Nanobody substitutions against a Streptomyces acyl carrier protein

Target, acyl carrier protein from Streptomyces: MSQDQIFQTLKEVFVDVVPEVEIDRITLQDSMRDLGANSIDRAEIITETMEQLDIALPMVSFAEARNIGDIVAVLAGEGA

Starting nanobody, numbered sequentially along the chain: QVQLQESGGGLVQPGGSLRLSCAASGYTGPVGTDNWVRQAPGEGREWVSGIRLLSGRTYYADSVKGRFTIARDNVKNTLYLLMDSLKSDDTAVYYCARAKFGSSPGGEFDYWGQGTQVTVSS

Computed backbone of the complex, before any changes:
């Protein structure tokens, strides 16, 4: 599964959880916190993205991810 | 394999209050939304409010914002809608609905209750 497909899904989930953000504004360099997602929102966004993509990783896999690009790379199996 | 059952509907005067409940049985996963959707006589369904199962983040239609409060009791697996300042336009059958994925507005719901009637006399 490509990083582009994962990123698109993550963006759709993100704006579903945080509807104040426009999907076209989201970049790989953004942090979820700077976009307005608190730590509980972050967990929900990552968990729903994984369930939609049929990916099963423990949340600890994302512990060192600092931006959306890092999260996408982890979901793609490419690491940080 | 989730079953949803609404209760708490009734007849109320304008300006009055009601609390609706929706008891859920079963489990659909750690994510998703619980929602209230209403349908007035002769009209289509209107999404009213939603709450995320994991984060508890809440969402409201503009028509009810400031008057209605959605909440969940996770221990009882029960969804609530506290309706204040009721108006005749709020008269409808109110359904609880759960979505496995996605946002409340414009989304499809995977599970529905049977509905409870709310009537606000004008």
């Amino acid at each position: 599964m490509s990083q582009d497909q994962i990123f698109q899904t993550l963006k759709e989930v993100f704006v579903d959880v945080v509807p104040e953000v426009e999907i076209d504004r989201i970049t790989l360099q953004d942090s979820m916190r700077d976009l307005g997602a608190n730590s509980i929102d972050r967990a929900e966004i990552i968990t729903e993205t994984m369930e939609q993509l049929d990916i099963a990783l423990p949340m600890v896999s994302f512990a060192e991810a600092r931006n959306i690009g890092d999260i996408v790379a982890v979901l793609a199996g490419e690491g940080a | 394999q989730v079953q949803l059952q609404e209760s708490g509907g009734g007849l109320v005067q304008p300006g009055g209050s009601l609390r609706l409940s929706c008891a859920a049985s079963g489990y659909t996963g750690p994510v998703g939304t619980d929602n209230w959707v209403r349908q007035a006589p002769g009209e289509g369904r209107e999404w009213v409010s939603g709450i995320r199962l994991l984060s508890g983040r809440t969402y409201y239609a503009d028509s009810v914002k400031g008057r209605f409060t959605i909440a969940r009791d996770n221990v009882k697996n029960t969804l609530y809608l506290l309706m204040d300042s009721l108006k005749s336009d709020d008269t409808a059958v109110y359904y609880c609905a759960r979505a496995k994925f996605g946002s409340s507005p414009g989304g499809e719901f995977d599970y529905w209750g049977q509905g409870t009637q709310v009537t606000v006399s004008s």

None of these binders has been made or assayed, and every structure and outcome is a computed prediction.

Candidate 1. The starting nanobody, the first reference, receives G32S in CDR1, where the glycine only grazes target E44. Predicted affinity is lower, and the reference stands. No reliable bound pose emerges, so contacts cannot explain the loss; the loop may need the small size or backbone freedom of glycine.

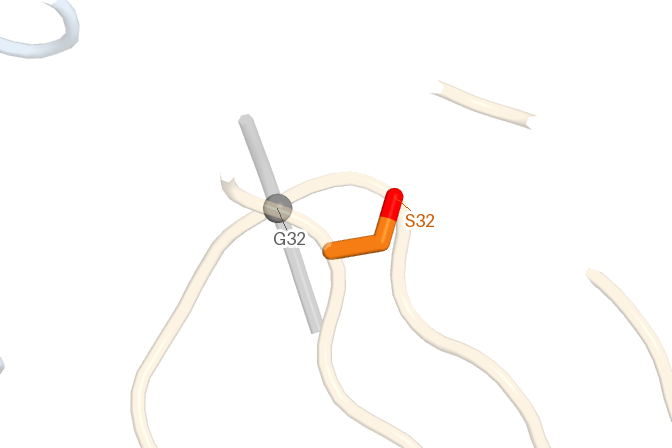
G32S, with no target residue near enough to draw; close-ups show old side chains in gray, new ones in orange and target residues in blue. The close-ups each come from a single predicted structure, whose polar contacts are dashed; the text goes by what most predictions agree on, which may be fewer bonds.

Candidate 2. R57N and Y59D change two CDR2 residues that hydrogen-bond to the backbone of target V17. R57 also rests against that valine and forms a salt bridge with target E20, while Y59 lies on target P19. The pair is expected to hurt binding and is dropped. The candidate cannot be placed with confidence. Removing a positive charge and adding a negative one probably suits this acidic surface poorly.

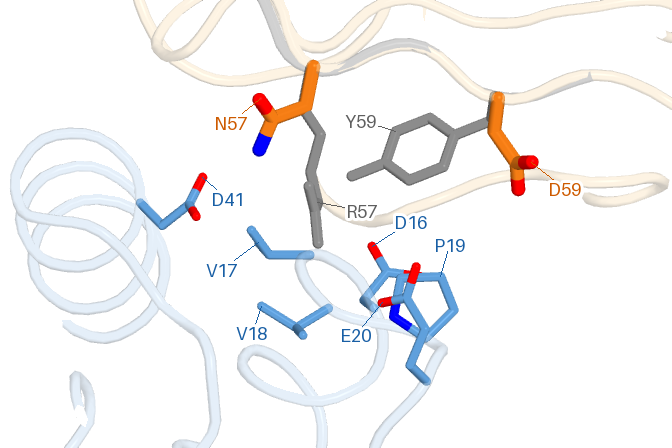
R57N and Y59D laid onto the reference pose, near target V17, P19 and E20.

Candidate 3. S103N alters a CDR3 serine that sits against target D16 and hydrogen-bonds to it through both backbone and side chain. Predicted affinity is about the same, and the reference keeps serine. N103 retains only the backbone bond, which suggests that the serine's side-chain contacts contribute little.

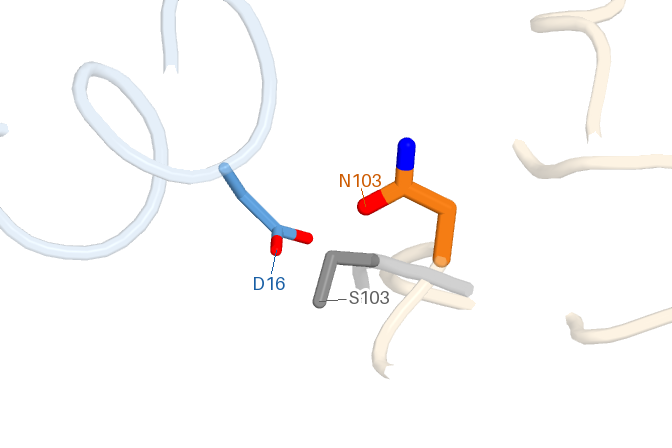
S103N beside target D16.

Candidate 4. S55D in CDR2 comes with G102I in CDR3. S55 hydrogen-bonds to target E44 through backbone and side chain, and the G102 backbone bonds to target E48. The candidate is inferior by the score and is set aside. Its pose is uncertain. Aspartate may be repelled by target E44, isoleucine may crowd the target helix, or both.

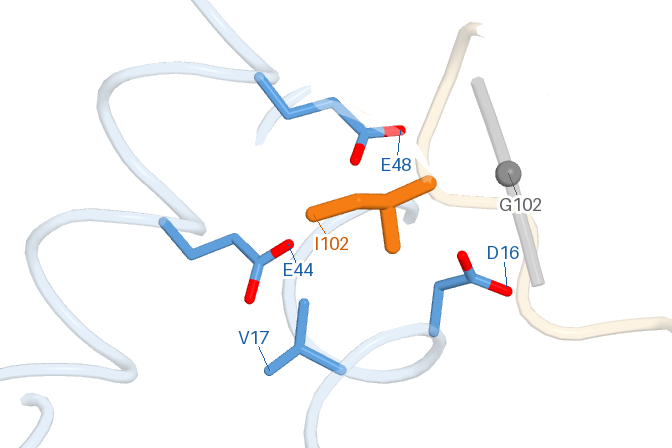
G102I overlaid on the reference pose, with target D16, V17, E44 and E48.

Candidate 5. S103R replaces the serine that touches and hydrogen-bonds to target D16. The substitution is predicted to boost binding, and this candidate becomes the reference. R103 keeps the backbone bond and packing, adds a salt bridge to target D16 and a hydrogen bond to its backbone, and reaches target P19. Length and positive charge, both lacking in serine and asparagine, likely explain the gain.

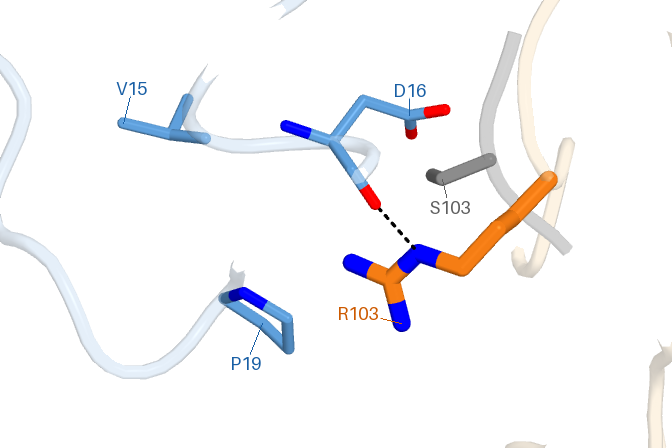
S103R with target V15, D16 and P19.

Candidate 6. L54F in CDR2 is paired with F109Y in CDR3. L54 leans on target E44, whereas F109 has no lasting contact with the target. Predicted affinity is higher, and both substitutions carry forward. F54 covers target I40, A43 and E44, Y109 makes no steady contact, and binder S55 loses its backbone bond to target E44. Burying this partly nonpolar helical patch under a ring is a plausible cause, although neither substitution is tried alone.

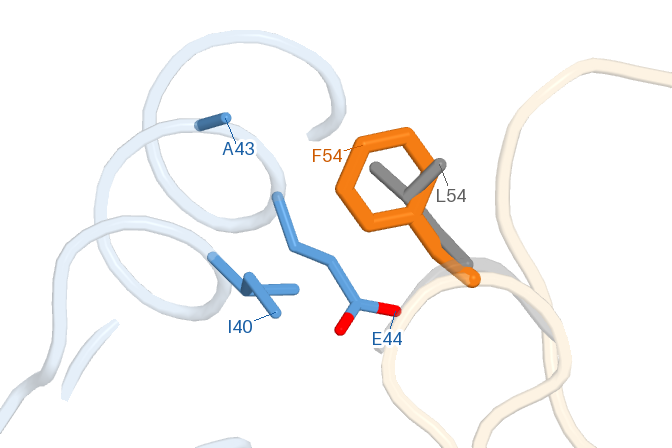
L54F with target I40, A43 and E44.

Candidate 7. G32Y and F54N replace the glycine that skims target E44 and the ring lying over target I40, A43 and E44. Together they are predicted to impair binding severely, so neither is kept. No dependable pose is found. Asparagine would give up nonpolar packing, and tyrosine may disturb a CDR1 position where even serine is unfavorable.

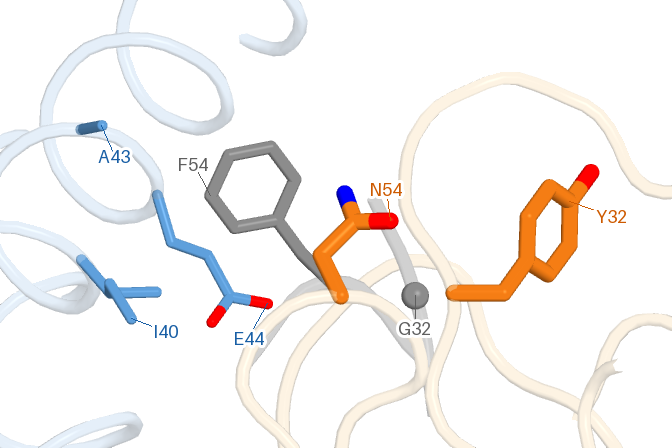
F54N and G32Y laid onto the reference pose, near target I40, A43 and E44.

Candidate 8. F54L restores the starting leucine, and S55F puts a ring at the next position. In the reference, F54 covers target I40, A43 and E44, and S55 hydrogen-bonds to that glutamate. Superior by the score, the candidate is the new reference. F55 takes over the same patch, L54 contacts target E44 and T47, and binder V31 gains target E51. Broader packing along the helix apparently outweighs the lost hydrogen bond, with the credit belonging to the pair.

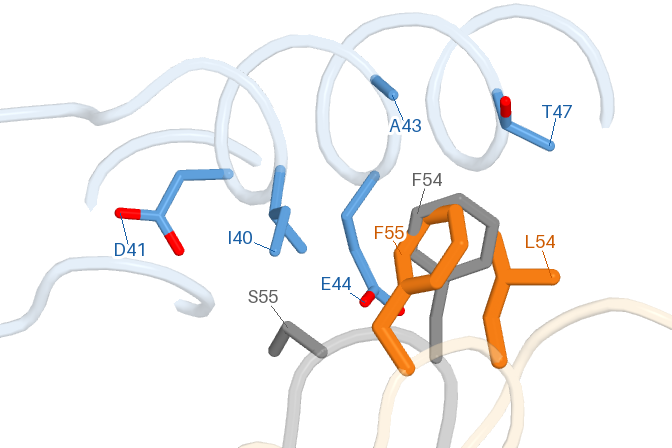
F54L and S55F with target I40, D41, A43, E44 and T47.

Candidate 9. S104R changes a CDR3 serine that only brushes target D16. It is expected to help binding and joins the reference. R104 makes the same marginal contact, so the contacts do not account for the gain. Longer-range attraction between the added positive charge and the acidic target is one possibility.

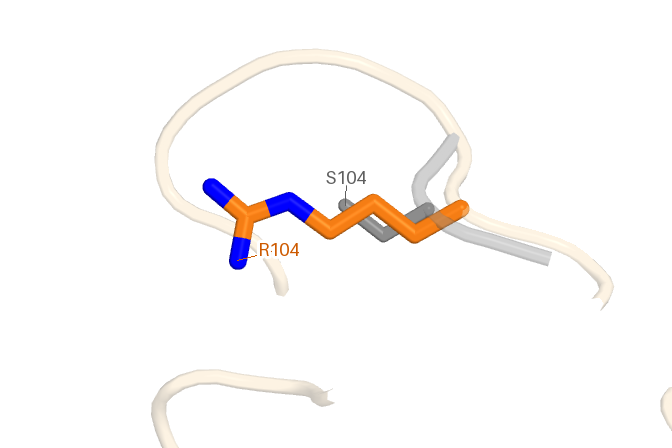
S104R, with no target residue close enough to be shown.

Candidate 10. L54N and R57Y both fall in CDR2. L54 rests on target E44 and T47, while R57 now bonds to the backbone of target V17 and forms salt bridges with target E20 and D41. Predicted affinity is much lower, leaving the reference as it is. The binder has no well-defined placement. Tyrosine cannot replace the salt bridges, and asparagine probably packs less well than leucine, but their shares cannot be separated.

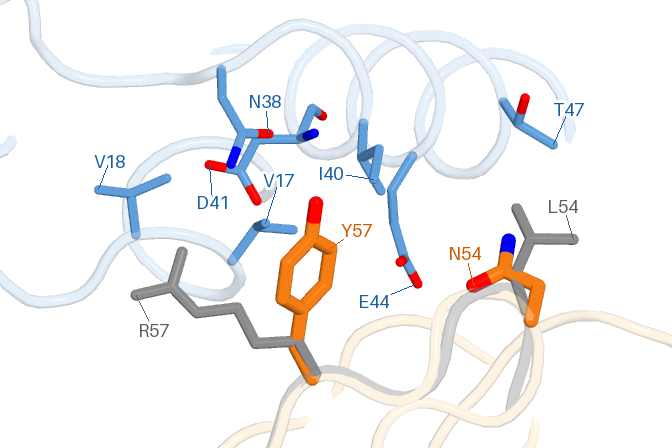
R57Y and L54N overlaid on the reference pose, with target residues including V17, D41, E44 and T47.

Candidate 11. R57Q and G102Y replace the arginine that engages target V17, E20 and D41 and the glycine whose backbone bonds to target E48. The combination is predicted to diminish binding greatly and is discarded. The pose shifts, leaving Q57 just within reach of target I40 and Y102 without a stable contact. Binder Y27 gains a hydrogen bond to target E51, and binder P30 meets target T47. Binder V31 trades target T47 and E51 for E44, and binder R52 loses its salt bridge to target D16. Lost charge and added bulk may together dislodge the loops.

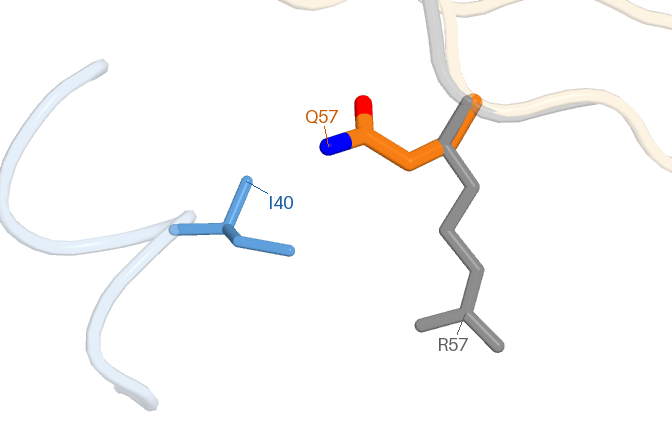
R57Q near target I40, with the reference binder laid onto the new pose.

Candidate 12. R57N removes the arginine bridging target E20 and D41, while G102R introduces one at the glycine bonded to target E48. This candidate is far inferior by the score and goes no further. No trustworthy pose results. Net charge is unchanged, so the location of an arginine, and the room available for it, seem to matter beyond charge alone.

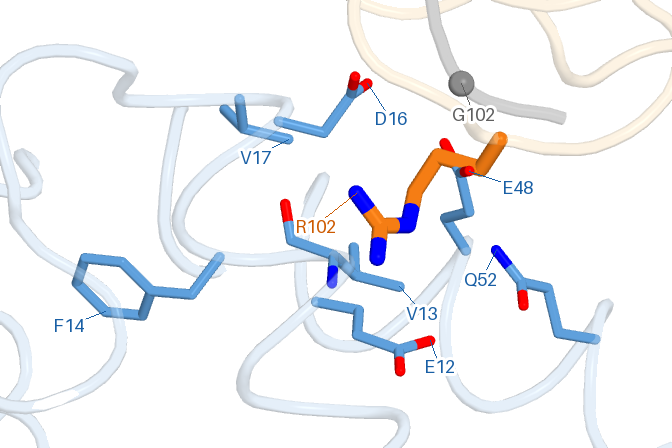
G102R laid onto the reference pose, among target residues including D16, V17, E48 and Q52.

Candidate 13. Y59I accompanies G102R. Y59 bonds to the backbone of target V17 and lies against V17 and P19, and G102 bonds to target E48. The two are expected to hurt binding badly, and the reference is retained. The bound arrangement is again unresolved. Isoleucine lacks the tyrosine's hydroxyl and flat ring. Every replacement of binder G102 also coincides with a loss, suggesting a tight space, though each comes with a second substitution.

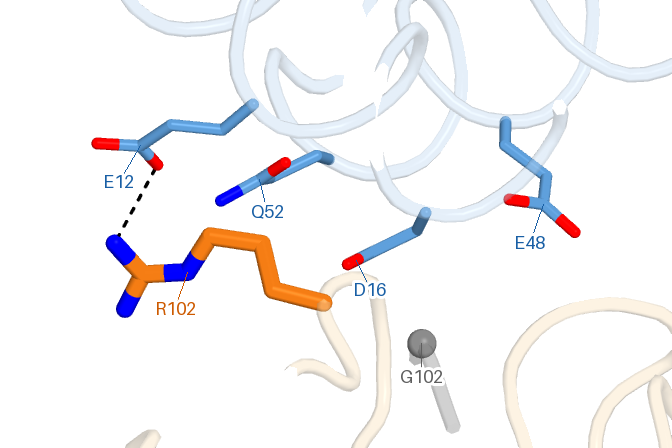
G102R with target E12, D16, E48 and Q52.

Candidate 14. F101K exchanges a CDR3 ring that lies across target E48, E51 and Q52. Predicted affinity is lower, so phenylalanine stays. K101 touches only target Q52, binder V31 loses target T47, and binder R103 loses its salt bridge to target D16. Despite the nearby glutamates, this position appears to need a broad surface against their side-chain carbons more than a positive charge.

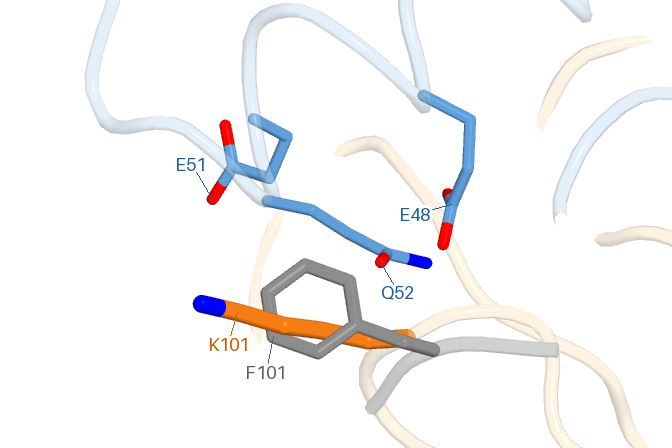
F101K beside target E48, E51 and Q52.

Candidate 15. V31L and F55L place leucines in CDR1 and CDR2. V31 contacts target T47, E48 and E51, and F55 covers target I40, A43 and E44. The pair is predicted to impair binding and is not adopted. L55 keeps the same partners, but L31 retains only target E51, and binder F101 loses target Q52. A poorer fit at binder position 31 is plausible, though the smaller surface of L55 could also contribute.

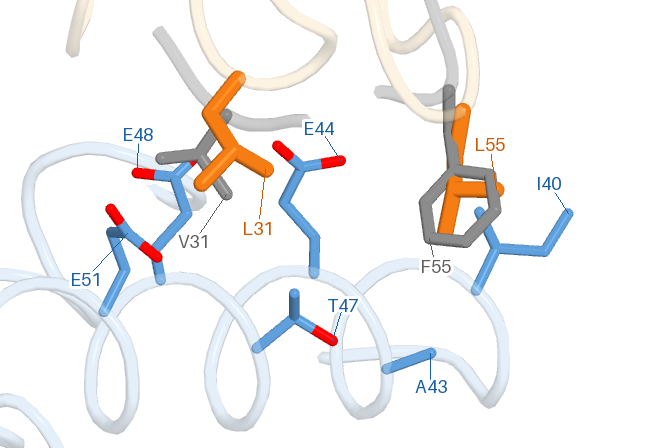
F55L and V31L with target I40, A43, E44, T47, E48 and E51.

Candidate 16. V31T swaps a methyl for a hydroxyl on the valine nestled against target T47, E48 and E51. The candidate is inferior by the score, and valine remains. T31 keeps target T47 and E48 but loses E51. Since threonine has nearly the same shape and leucine also loses contacts, the site seems to prefer a side chain that is both compact and nonpolar.

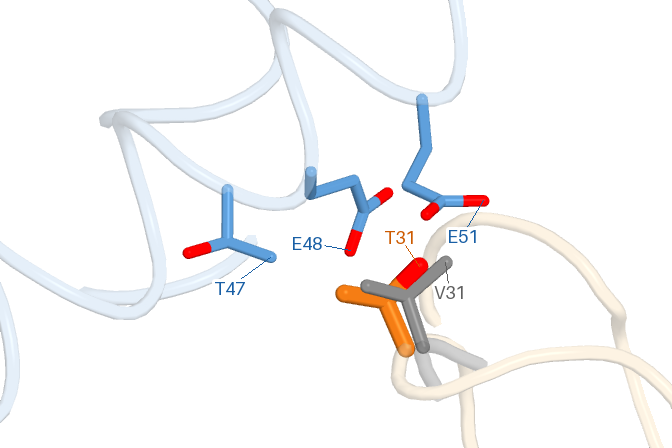
V31T with target T47, E48 and E51.

The best design overall is candidate 9, which differs from the start by S55F, S103R, S104R and F109Y. Its predicted affinity is much higher than that of the start, and its interface is modelled with moderate confidence.

Final sequence: QVQLQESGGGLVQPGGSLRLSCAASGYTGPVGTDNWVRQAPGEGREWVSGIRLLFGRTYYADSVKGRFTIARDNVKNTLYLLMDSLKSDDTAVYYCARAKFGRRPGGEYDYWGQGTQVTVSS

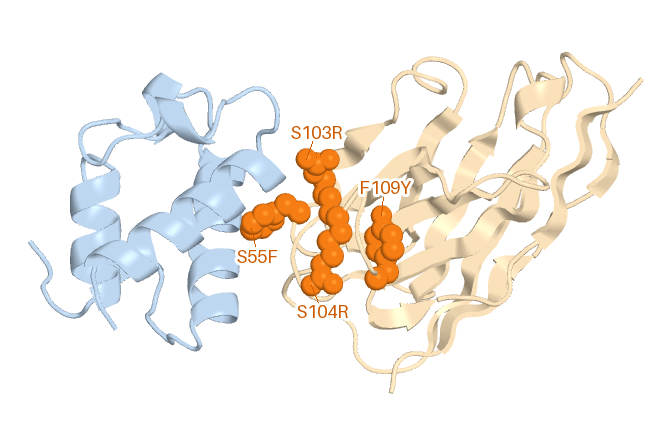
The whole final complex, with the target in pale blue, the binder in pale orange and side chains that differ from the start as orange spheres.

Against this acidic target, the predictions favor well-placed arginines. Binder R52, never varied here, pairs with target D16, E44 and E48, binder R57 with target E20 and D41, and binder R103 with target D16. Binder R104 is favored too, without a clear partner.

They also favor nonpolar packing along the target helix from I40 to Q52. The binder supplies P30, a compact V31, L54 beside an aromatic F55, and a broad ring at F101. Binder Y59 adds a hydrogen bond to the backbone of target V17, and the backbone of binder G102 bonds to target E48. Binder Y109 has no demonstrated role of its own.

Single substitutions argue against serine at binder position 32, threonine at 31 and lysine at 101. On the less specific evidence of paired substitutions, the predictions also disfavor aspartate at 55 or 59, asparagine at 54, bulk at 32 or 102, and giving up R57 or Y59. Positive charge is expected to help where it leaves the packing residues and these glycines in place.